The target was ribosomal RNA small subunit methyltransferase D from Gammaproteobacteria.

Target sequence: MLDLFAGSGGLGFEAASRQAEHVTMIELNDKAYKQIVSNIALVKADNIKAHHGDALSFLSQAGQPQDLVFIDPPFRKGLLPDVIERLESNGWLADNALIYIETEKELQLDAIPEHWDLLKEKTAGQVSYRLFERESQ

Starting minibinder: SRRLIRGLLNLLFPEEPTVEIFDRSYELMRQLGASQDMLDAVERLRRQFIAAGDDEDRQEAVARNLARLIVVFIAQLPKNQ

Here is the predicted structure of the unmutated complex.
């Protein structure tokens, strides 16, 4: 499981990660990263790795296929197309992977691959949330 | 069961979240073998939802965290074989 823009994380989210064999959380902001590390220690999660770094740089290396990816980038930075491209091109997605994406509501999603099936979506306030399932190719 | 998983997927992103989505999610996840840590997380989110009162933005944020928890749980369920 991969969380590319983890923020500070919620306690419920970290607790859920205890069921995964391996969780990687990427966060660039120093304060938010330190809060992730603190929350991991608070709930004693030994299956979670926190990486202090840039999500696009992290994705540029050869990947391990993930069954679940969370993508909640800073809004209006235009990062989503590059994130999606690197996930696909560098081997970060397993067959039938679930991909959860949060965006600003006005964003046009032109970069979504045709083999990603939209399972659920909602817009609430200024945020759109979508769940995709990646088809086998 | 595929019926129980479909039930959980149907609870994602409700147009008007209520406390009922937490109770239904808890029961479906329990039937699918969720750990006590996961079930406790659902209960904590339920309490946060009630504590939000009439604050629709806080209600939505809590419901969104429930959706993330459900997605994590579904992703870790045994696939075929």
């Amino acid at each position: 499981m991969l969380d590319l823009f983890a923020g500070s994380g919620g306690l419920g989210f970290e607790a859920a990660s205890r069921q995964a064999e391996h969780v990687t959380m990427i966060e660039l902001n120093d304060k938010a990263y330190k809060q992730i590390v603190s929350n991991i220690a608070l709930v004693k999660a030994d299956n979670i790795k926190a990486h202090h770094g840039d999500a696009l740089s992290f994705l540029s290396q050869a990947g391990q296929p993930q069954d679940l990816v969370f993508i909640d980038p800073p809004f209006r930075k235009g990062l989503l197309p590059d994130v999606i491209e690197r996930l696909e091109s560098n081997g970060w997605l397993a067959d039938n992977a679930l991909i959860y994406i949060e965006t600003e509501k006005e964003l046009q999603l032109d970069a979504i691959p045709e083999h990603w099936d939209l399972l659920k979506e909602k817009t609430a306030g200024q945020v759109s949330y979508r769940l995709f399932e990646r088809e086998s190719q | 069961s595929r019926r129980l998983i479909r039930g959980l997927l149907n609870l994602l992103f409700p147009e008007e979240p209520t406390v009922e989505i937490f109770d239904r999610s808890y029961e479906l996840m329990r039937q699918l073998g969720a750990s006590q840590d996961m079930l406790d997380a659902v209960e904590r989110l339920r309490r946060q939802f009630i504590a939000a009162g009439d604050d629709e933005d806080r209600q939505e944020a809590v419901a969104r965290n429930l959706a993330r928890l459900i997605v994590v749980f579904i992703a870790q369920l045994p696939k075929n074989q």

Every statement about binding here traces back to a prediction, with structures and outcomes alike computed rather than measured.

The first design carried R64H in the binder's helix 4, where Arg64 had formed a salt bridge with target Glu102 and leaned against target Tyr129. It ranked lower than the start, which remained the baseline. His64 hydrogen bonded to target Tyr100 and Glu102, but a short, mostly neutral ring was probably a poor substitute for a charged arginine.

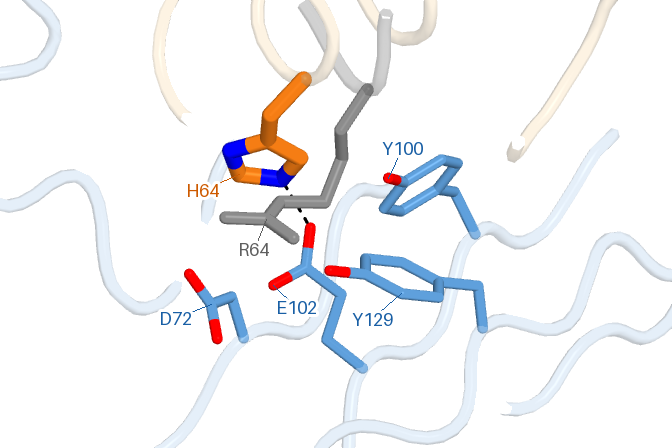
R64H with target Asp72, Tyr100, Glu102 and Tyr129, showing the old side chain in gray, the new one in orange and target residues in blue. Throughout, dashed lines are the polar contacts of just the one model drawn; some don't hold up in repeat predictions, and the text doesn't count them.

L4K changed a helix 1 leucine that had no stable contact with the target. The mutation was predicted to be neutral. Lys4 found no partner either, which likely explains why the added charge went unnoticed.

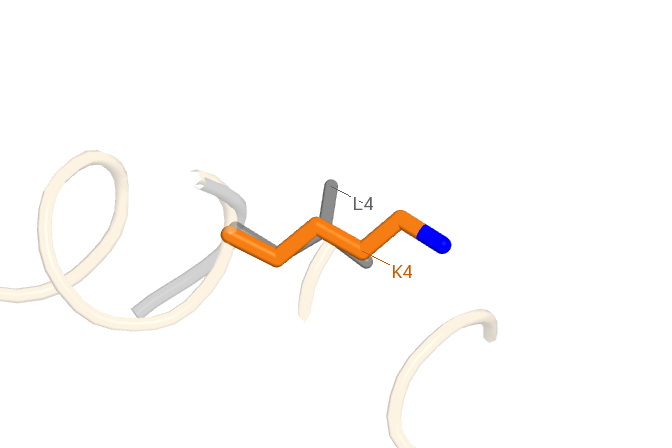
L4K, with no target residue near enough to draw.

S35P/E60M replaced a loop serine that hydrogen bonded to target Gln19, and a helix 4 glutamate that paired with target Lys122 and also contacted target Ala124 and Tyr129. Predicted affinity stayed about level. Neither new residue engaged the target, while binder Arg64 and Arg68 gained salt bridges to target Asp72 and Asp3, respectively. The original contacts may have been dispensable, or the new ones may have compensated.

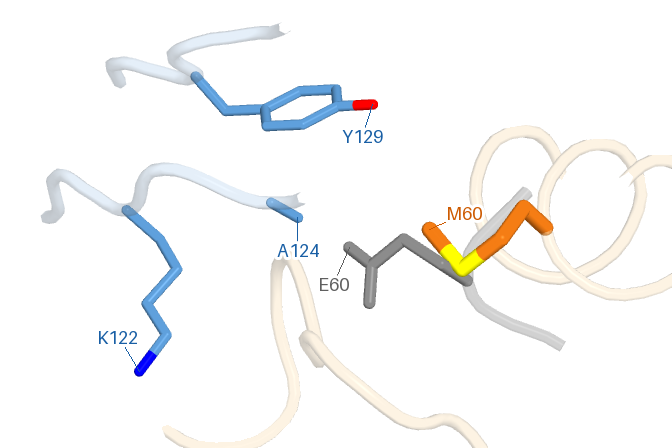
E60M with target Lys122, Ala124 and Tyr129.

Next came F73L, at a helix 4 phenylalanine with no persistent target contact. This design ranked higher and became the baseline. Leu73 only grazed target Gln19, but binder Phe13 now reached target Leu131, binder Ala41 met target Gly12, and binder Ser35 added a backbone hydrogen bond to target Gln19. The benefit was plausibly indirect, with a smaller side chain letting the binder settle differently.

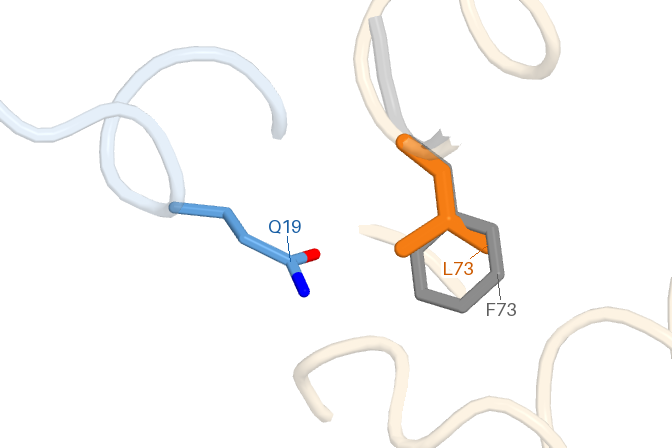
F73L beside target Gln19.

V71R was then made on the F73L baseline, where Val71 of helix 4 rested against target Leu68 and Leu131. Predicted affinity fell sharply. The complex could not be modelled reliably, so there were no new contacts to interpret. A long, charged side chain presumably had neither room nor a polar partner between those leucines.

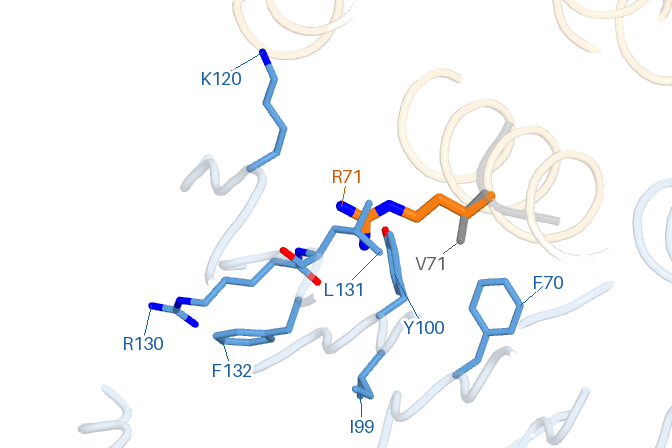
V71R laid onto the earlier design's pose, with target Phe70, Ile99, Tyr100, Lys120, Arg130, Leu131 and Phe132.

In R6Q/P14S, the outgoing helix 1 arginine had no regular partner on the target, and the loop proline made a backbone hydrogen bond to target Lys122. The design ranked alongside the baseline and was not kept. Ser14 preserved that bond, as one might expect for an interaction that needs no particular side chain.

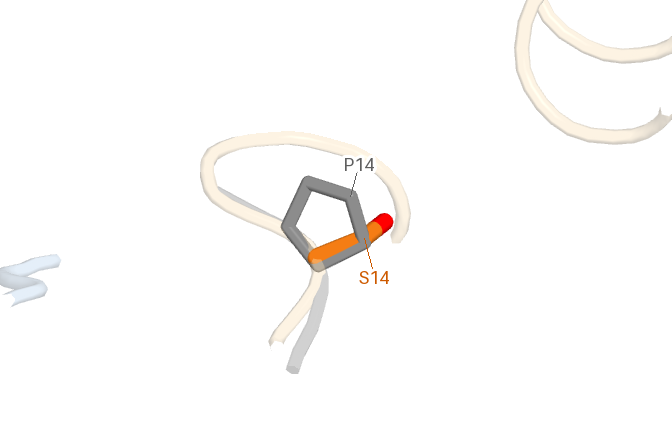
P14S, with no target residue close enough to show.

F13Y/E15Q altered the same loop. Binder Phe13 lay across the target's strands, touching Tyr100, Lys120 to Lys122 and Tyr129 to Leu131, while binder Glu15 made a backbone hydrogen bond to target Lys122. The pair was predicted to destabilize the complex severely. Tyr13 hydrogen bonded to target Tyr100 and Lys122 but covered less of the patch, and Gln15 merely brushed target Lys122 and Thr123. The extra hydroxyl may have displaced the ring, though the two mutations were not separated.

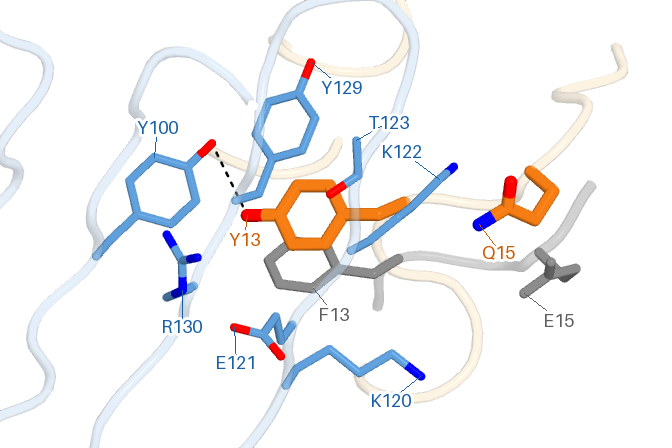
F13Y/E15Q with target Tyr100, Lys120, Glu121, Lys122, Thr123, Tyr129 and Arg130.

R64K returned to the arginine that paired with target Glu102 and lay on target Tyr129. It was predicted to diminish binding. Lys64 retained both interactions, but binder Phe13 lost some packing and binder Glu60 lost its salt bridge. Taken with R64H, this suggested that the site favored arginine's reach and flat guanidinium group, beyond positive charge alone.

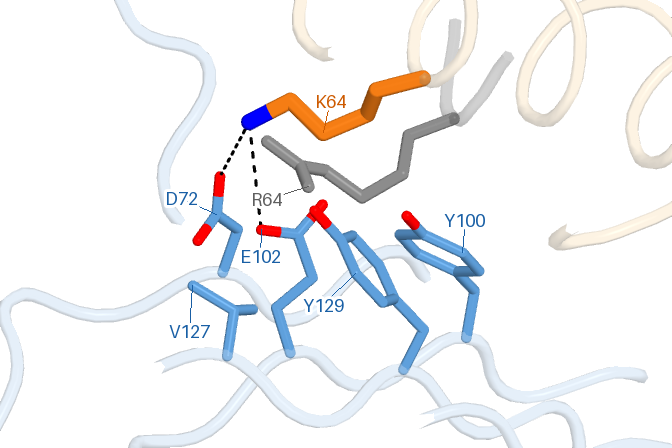
R64K with target Asp72, Tyr100, Glu102, Val127 and Tyr129.

V72L/L73T changed neighbors in helix 4: Val72 nestled against target Met1, Phe13 and Phe70, and Leu73 skimmed target Gln19. The design ranked far lower. Leu72 made only glancing contacts with target Met1, Ala15, Ala16, Leu68 and Phe70, and Thr73 made no lasting ones. Leucine may have fitted poorly in the valine's space, and threonine is a weaker helix former than leucine, so either could have contributed.

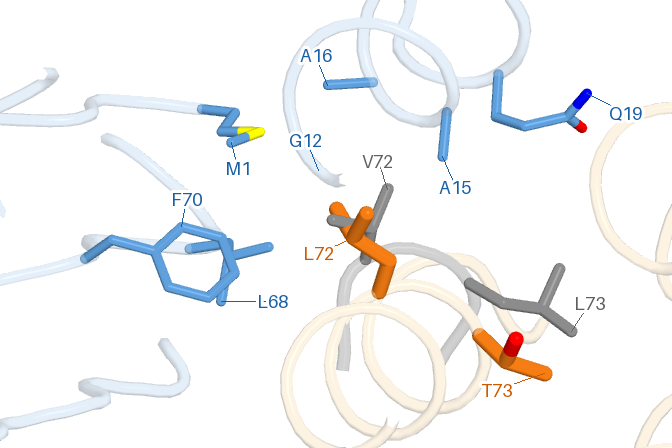
V72L/L73T with target Met1, Gly12, Ala15, Ala16, Gln19, Leu68 and Phe70.

E60S/V71M exchanged the glutamate contacting target Lys122, Ala124 and Tyr129, along with the valine on target Leu68 and Leu131. Together they were predicted to be deleterious. Ser60 was out of contact, while Met71 kept both leucines and extended to target Phe70 and Tyr100. The binder shifted, however, and its Phe13 came away from target Glu121, Arg130 and Leu131. Extra bulk at position 71 might have bought local contacts at the expense of the overall fit.

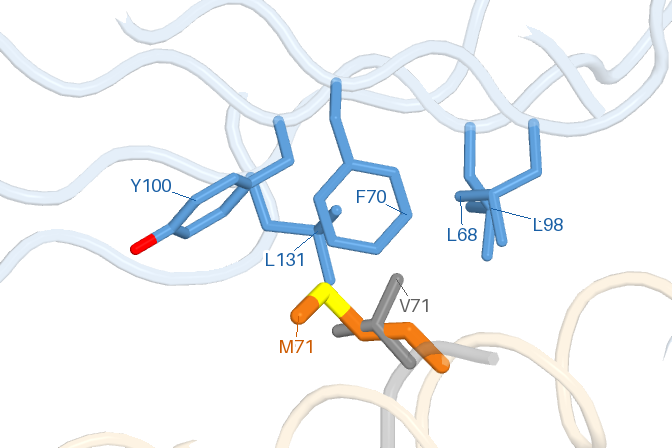
V71M with target Leu68, Phe70, Leu98, Tyr100 and Leu131.

F13Y/R68L combined a mutation of the loop phenylalanine on the target's strands with one in helix 4. There, binder Arg68 formed salt bridges with target Asp72 and Glu102, hydrogen bonded to target Ser8, and pressed against target Phe13, Phe70 and Tyr100. Predicted affinity fell steeply. Leu68 touched target Leu11, Phe70 and Tyr100 but could not pair with the acids, and Tyr13 again had a smaller footprint. Lost charge pairing was a plausible cause, although F13Y had already appeared in another large drop.

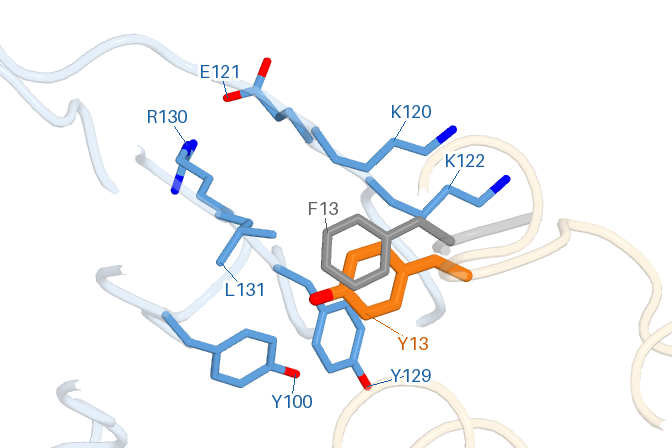
F13Y with target Tyr100, Lys120, Glu121, Lys122, Tyr129, Arg130 and Leu131.

E15Q/K79F involved two binder loop residues. Glu15 had its backbone bond to target Lys122, and Lys79 formed a salt bridge with target Glu133 and a hydrogen bond to the backbone of target Asn96. This combination ranked lower. Gln15 scarcely reached target Lys122 and Phe79 found nothing to settle on, so polar interactions had apparently been given up for little return. Their separate costs were unknown.

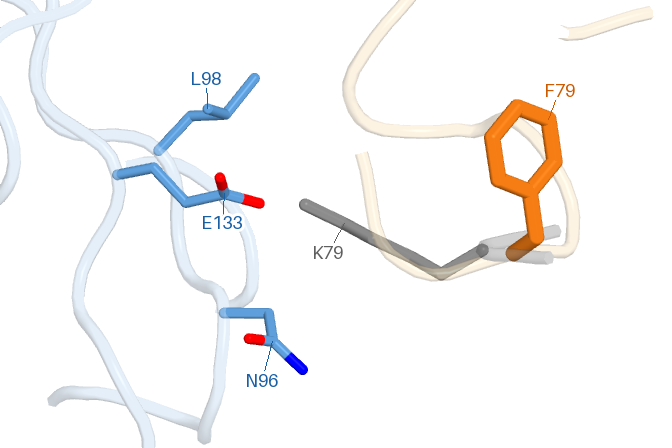
K79F with target Asn96, Leu98 and Glu133.

A41N/L69F enlarged two residues facing a target helix: Ala41 in helix 3 sat on target Gly12, and Leu69 in helix 4 on target Phe13. The mutations were predicted to destabilize the complex. Asn41 lightly touched target Glu14 and Arg18, Phe69 lay against target Glu14, and binder Asp37 lost its salt bridge to target Arg18. Glycine lets a neighboring helix approach closely, and the larger side chains may have prevented that.

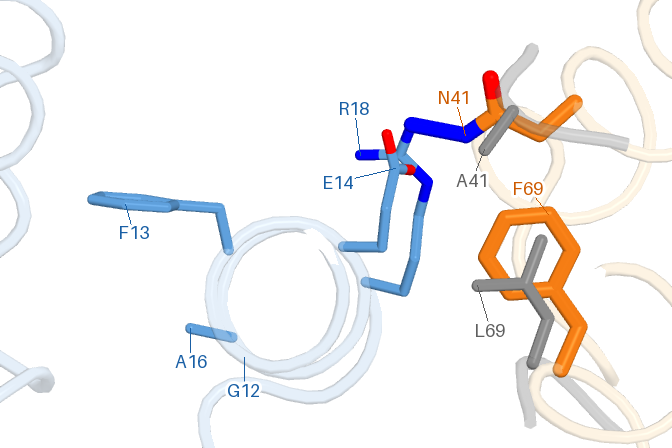
A41N/L69F with target Gly12, Phe13, Glu14, Ala16 and Arg18.

P14S was also tried alone, replacing the proline whose backbone bonded to target Lys122. Predicted affinity was essentially unchanged. The bond again survived with serine, supporting the idea that this position contributed through its main chain.

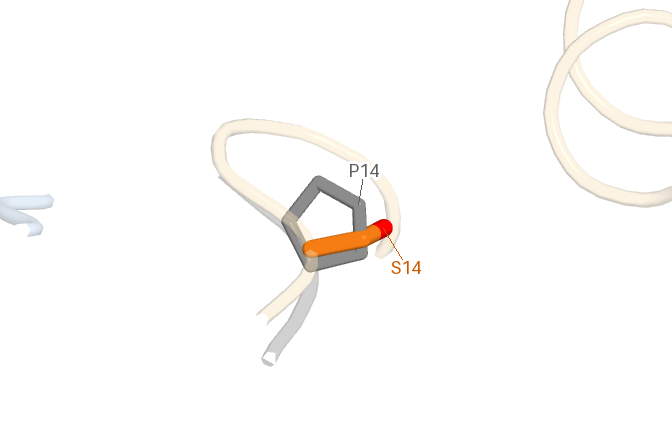
The P14S mutation, with no target residue within drawing range.

R6Q/L12A changed two helix 1 residues, an arginine without a consistent target contact and a leucine that just reached target Lys120 and Leu131. The pair was predicted to boost binding and joined F73L in the baseline. Ala12 made a backbone hydrogen bond to target Tyr129, Gln6 grazed target Lys120, and binder Leu9 and Asn10 engaged that same lysine, although binder Phe13 and Glu15 gave up some contacts. A smaller residue at position 12 may have let the helix approach the target's strands. R6Q had been neutral alongside P14S, but L12A was never tested alone, so the gain belonged to the pair.

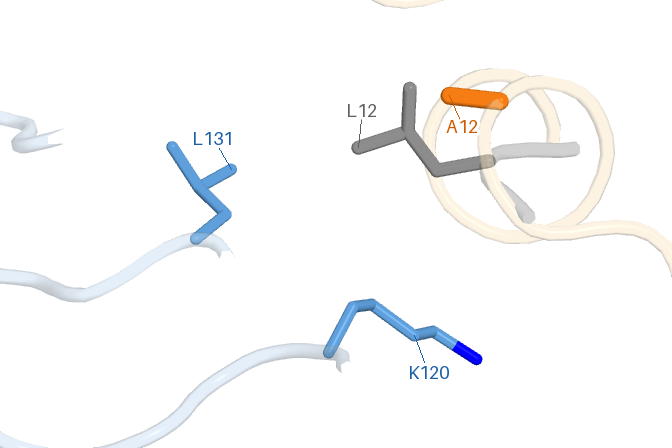
L12A with target Lys120 and Leu131.

On this baseline, E60S shortened the glutamate that paired with target Lys122 and touched target Ala124. It was predicted to be neutral and was not carried forward. Ser60 kept only a faint contact with target Ala124, while binder Phe13 regained packing against target Lys122. As with S35P/E60M, the salt bridge seemed to be worth little.

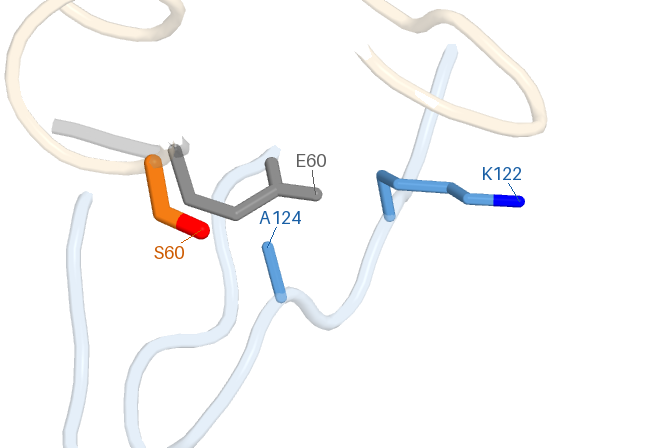
E60S with target Lys122 and Ala124.

F13L replaced the binder's loop phenylalanine, which now lay against target Lys120, Glu121, Tyr129, Arg130 and Leu131. It was predicted to be strongly deleterious. Leu13 reached only target Lys120, Lys122 and Tyr129, and the contacts recently gained by binder Leu9, Asn10 and Ala12 disappeared. Hydrophobicity alone was apparently insufficient, and the broad aromatic ring probably helped seat the end of helix 1 as well.

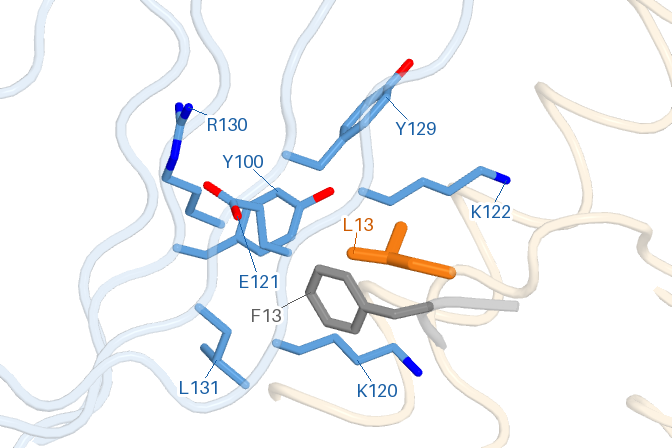
F13L with target Tyr100, Lys120, Glu121, Lys122, Tyr129, Arg130 and Leu131.

The best design overall was R6Q/L12A/F73L, which ranked far higher than the start and had a confidently predicted interface.

Final sequence: SRRLIQGLLNLAFPEEPTVEIFDRSYELMRQLGASQDMLDAVERLRRQFIAAGDDEDRQEAVARNLARLIVVLIAQLPKNQ

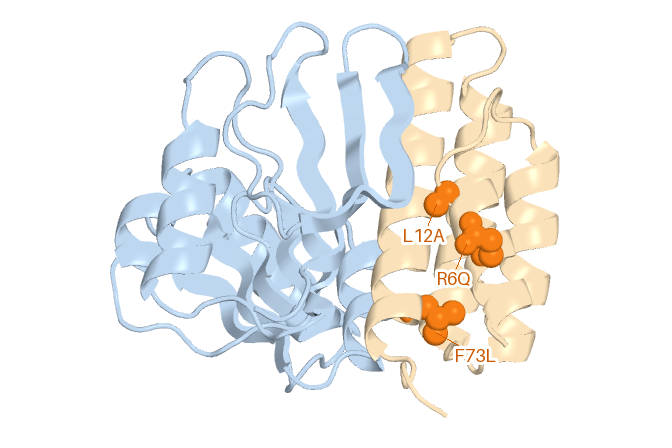
The whole final complex, with the target in pale blue, the binder in pale orange and side chains that differ from the start as orange spheres.

The predictions favored a binder anchored by its Phe13 loop and helix 4. Position 13 did best as phenylalanine spread over the target's strands: leucine ranked far lower, as did both double mutants containing tyrosine. Position 64 preferred arginine to lysine or histidine opposite target Glu102. Binder Arg68 suited a site combining aromatic rings with target Asp72 and Glu102, although it was never mutated alone. Compact valines at 71 and 72 matched the hydrophobic surface around target Phe13, Leu68, Phe70 and Leu131. Binder Asp37, Met38 and Ala41 in helix 3 covered the target helix running from Gly12 to Gln19.

The predicted gains came from smaller side chains at the margins of this interface, namely Leu73 and the Gln6/Ala12 pair. Binder positions 4, 14, 35 and 60 tolerated the substitutions seen in the neutral designs. The predictions argued against arginine at 71 and, less certainly because the mutations came in pairs, against added bulk at 41, 69, 71 or 72 and against giving up binder Glu15 and Lys79.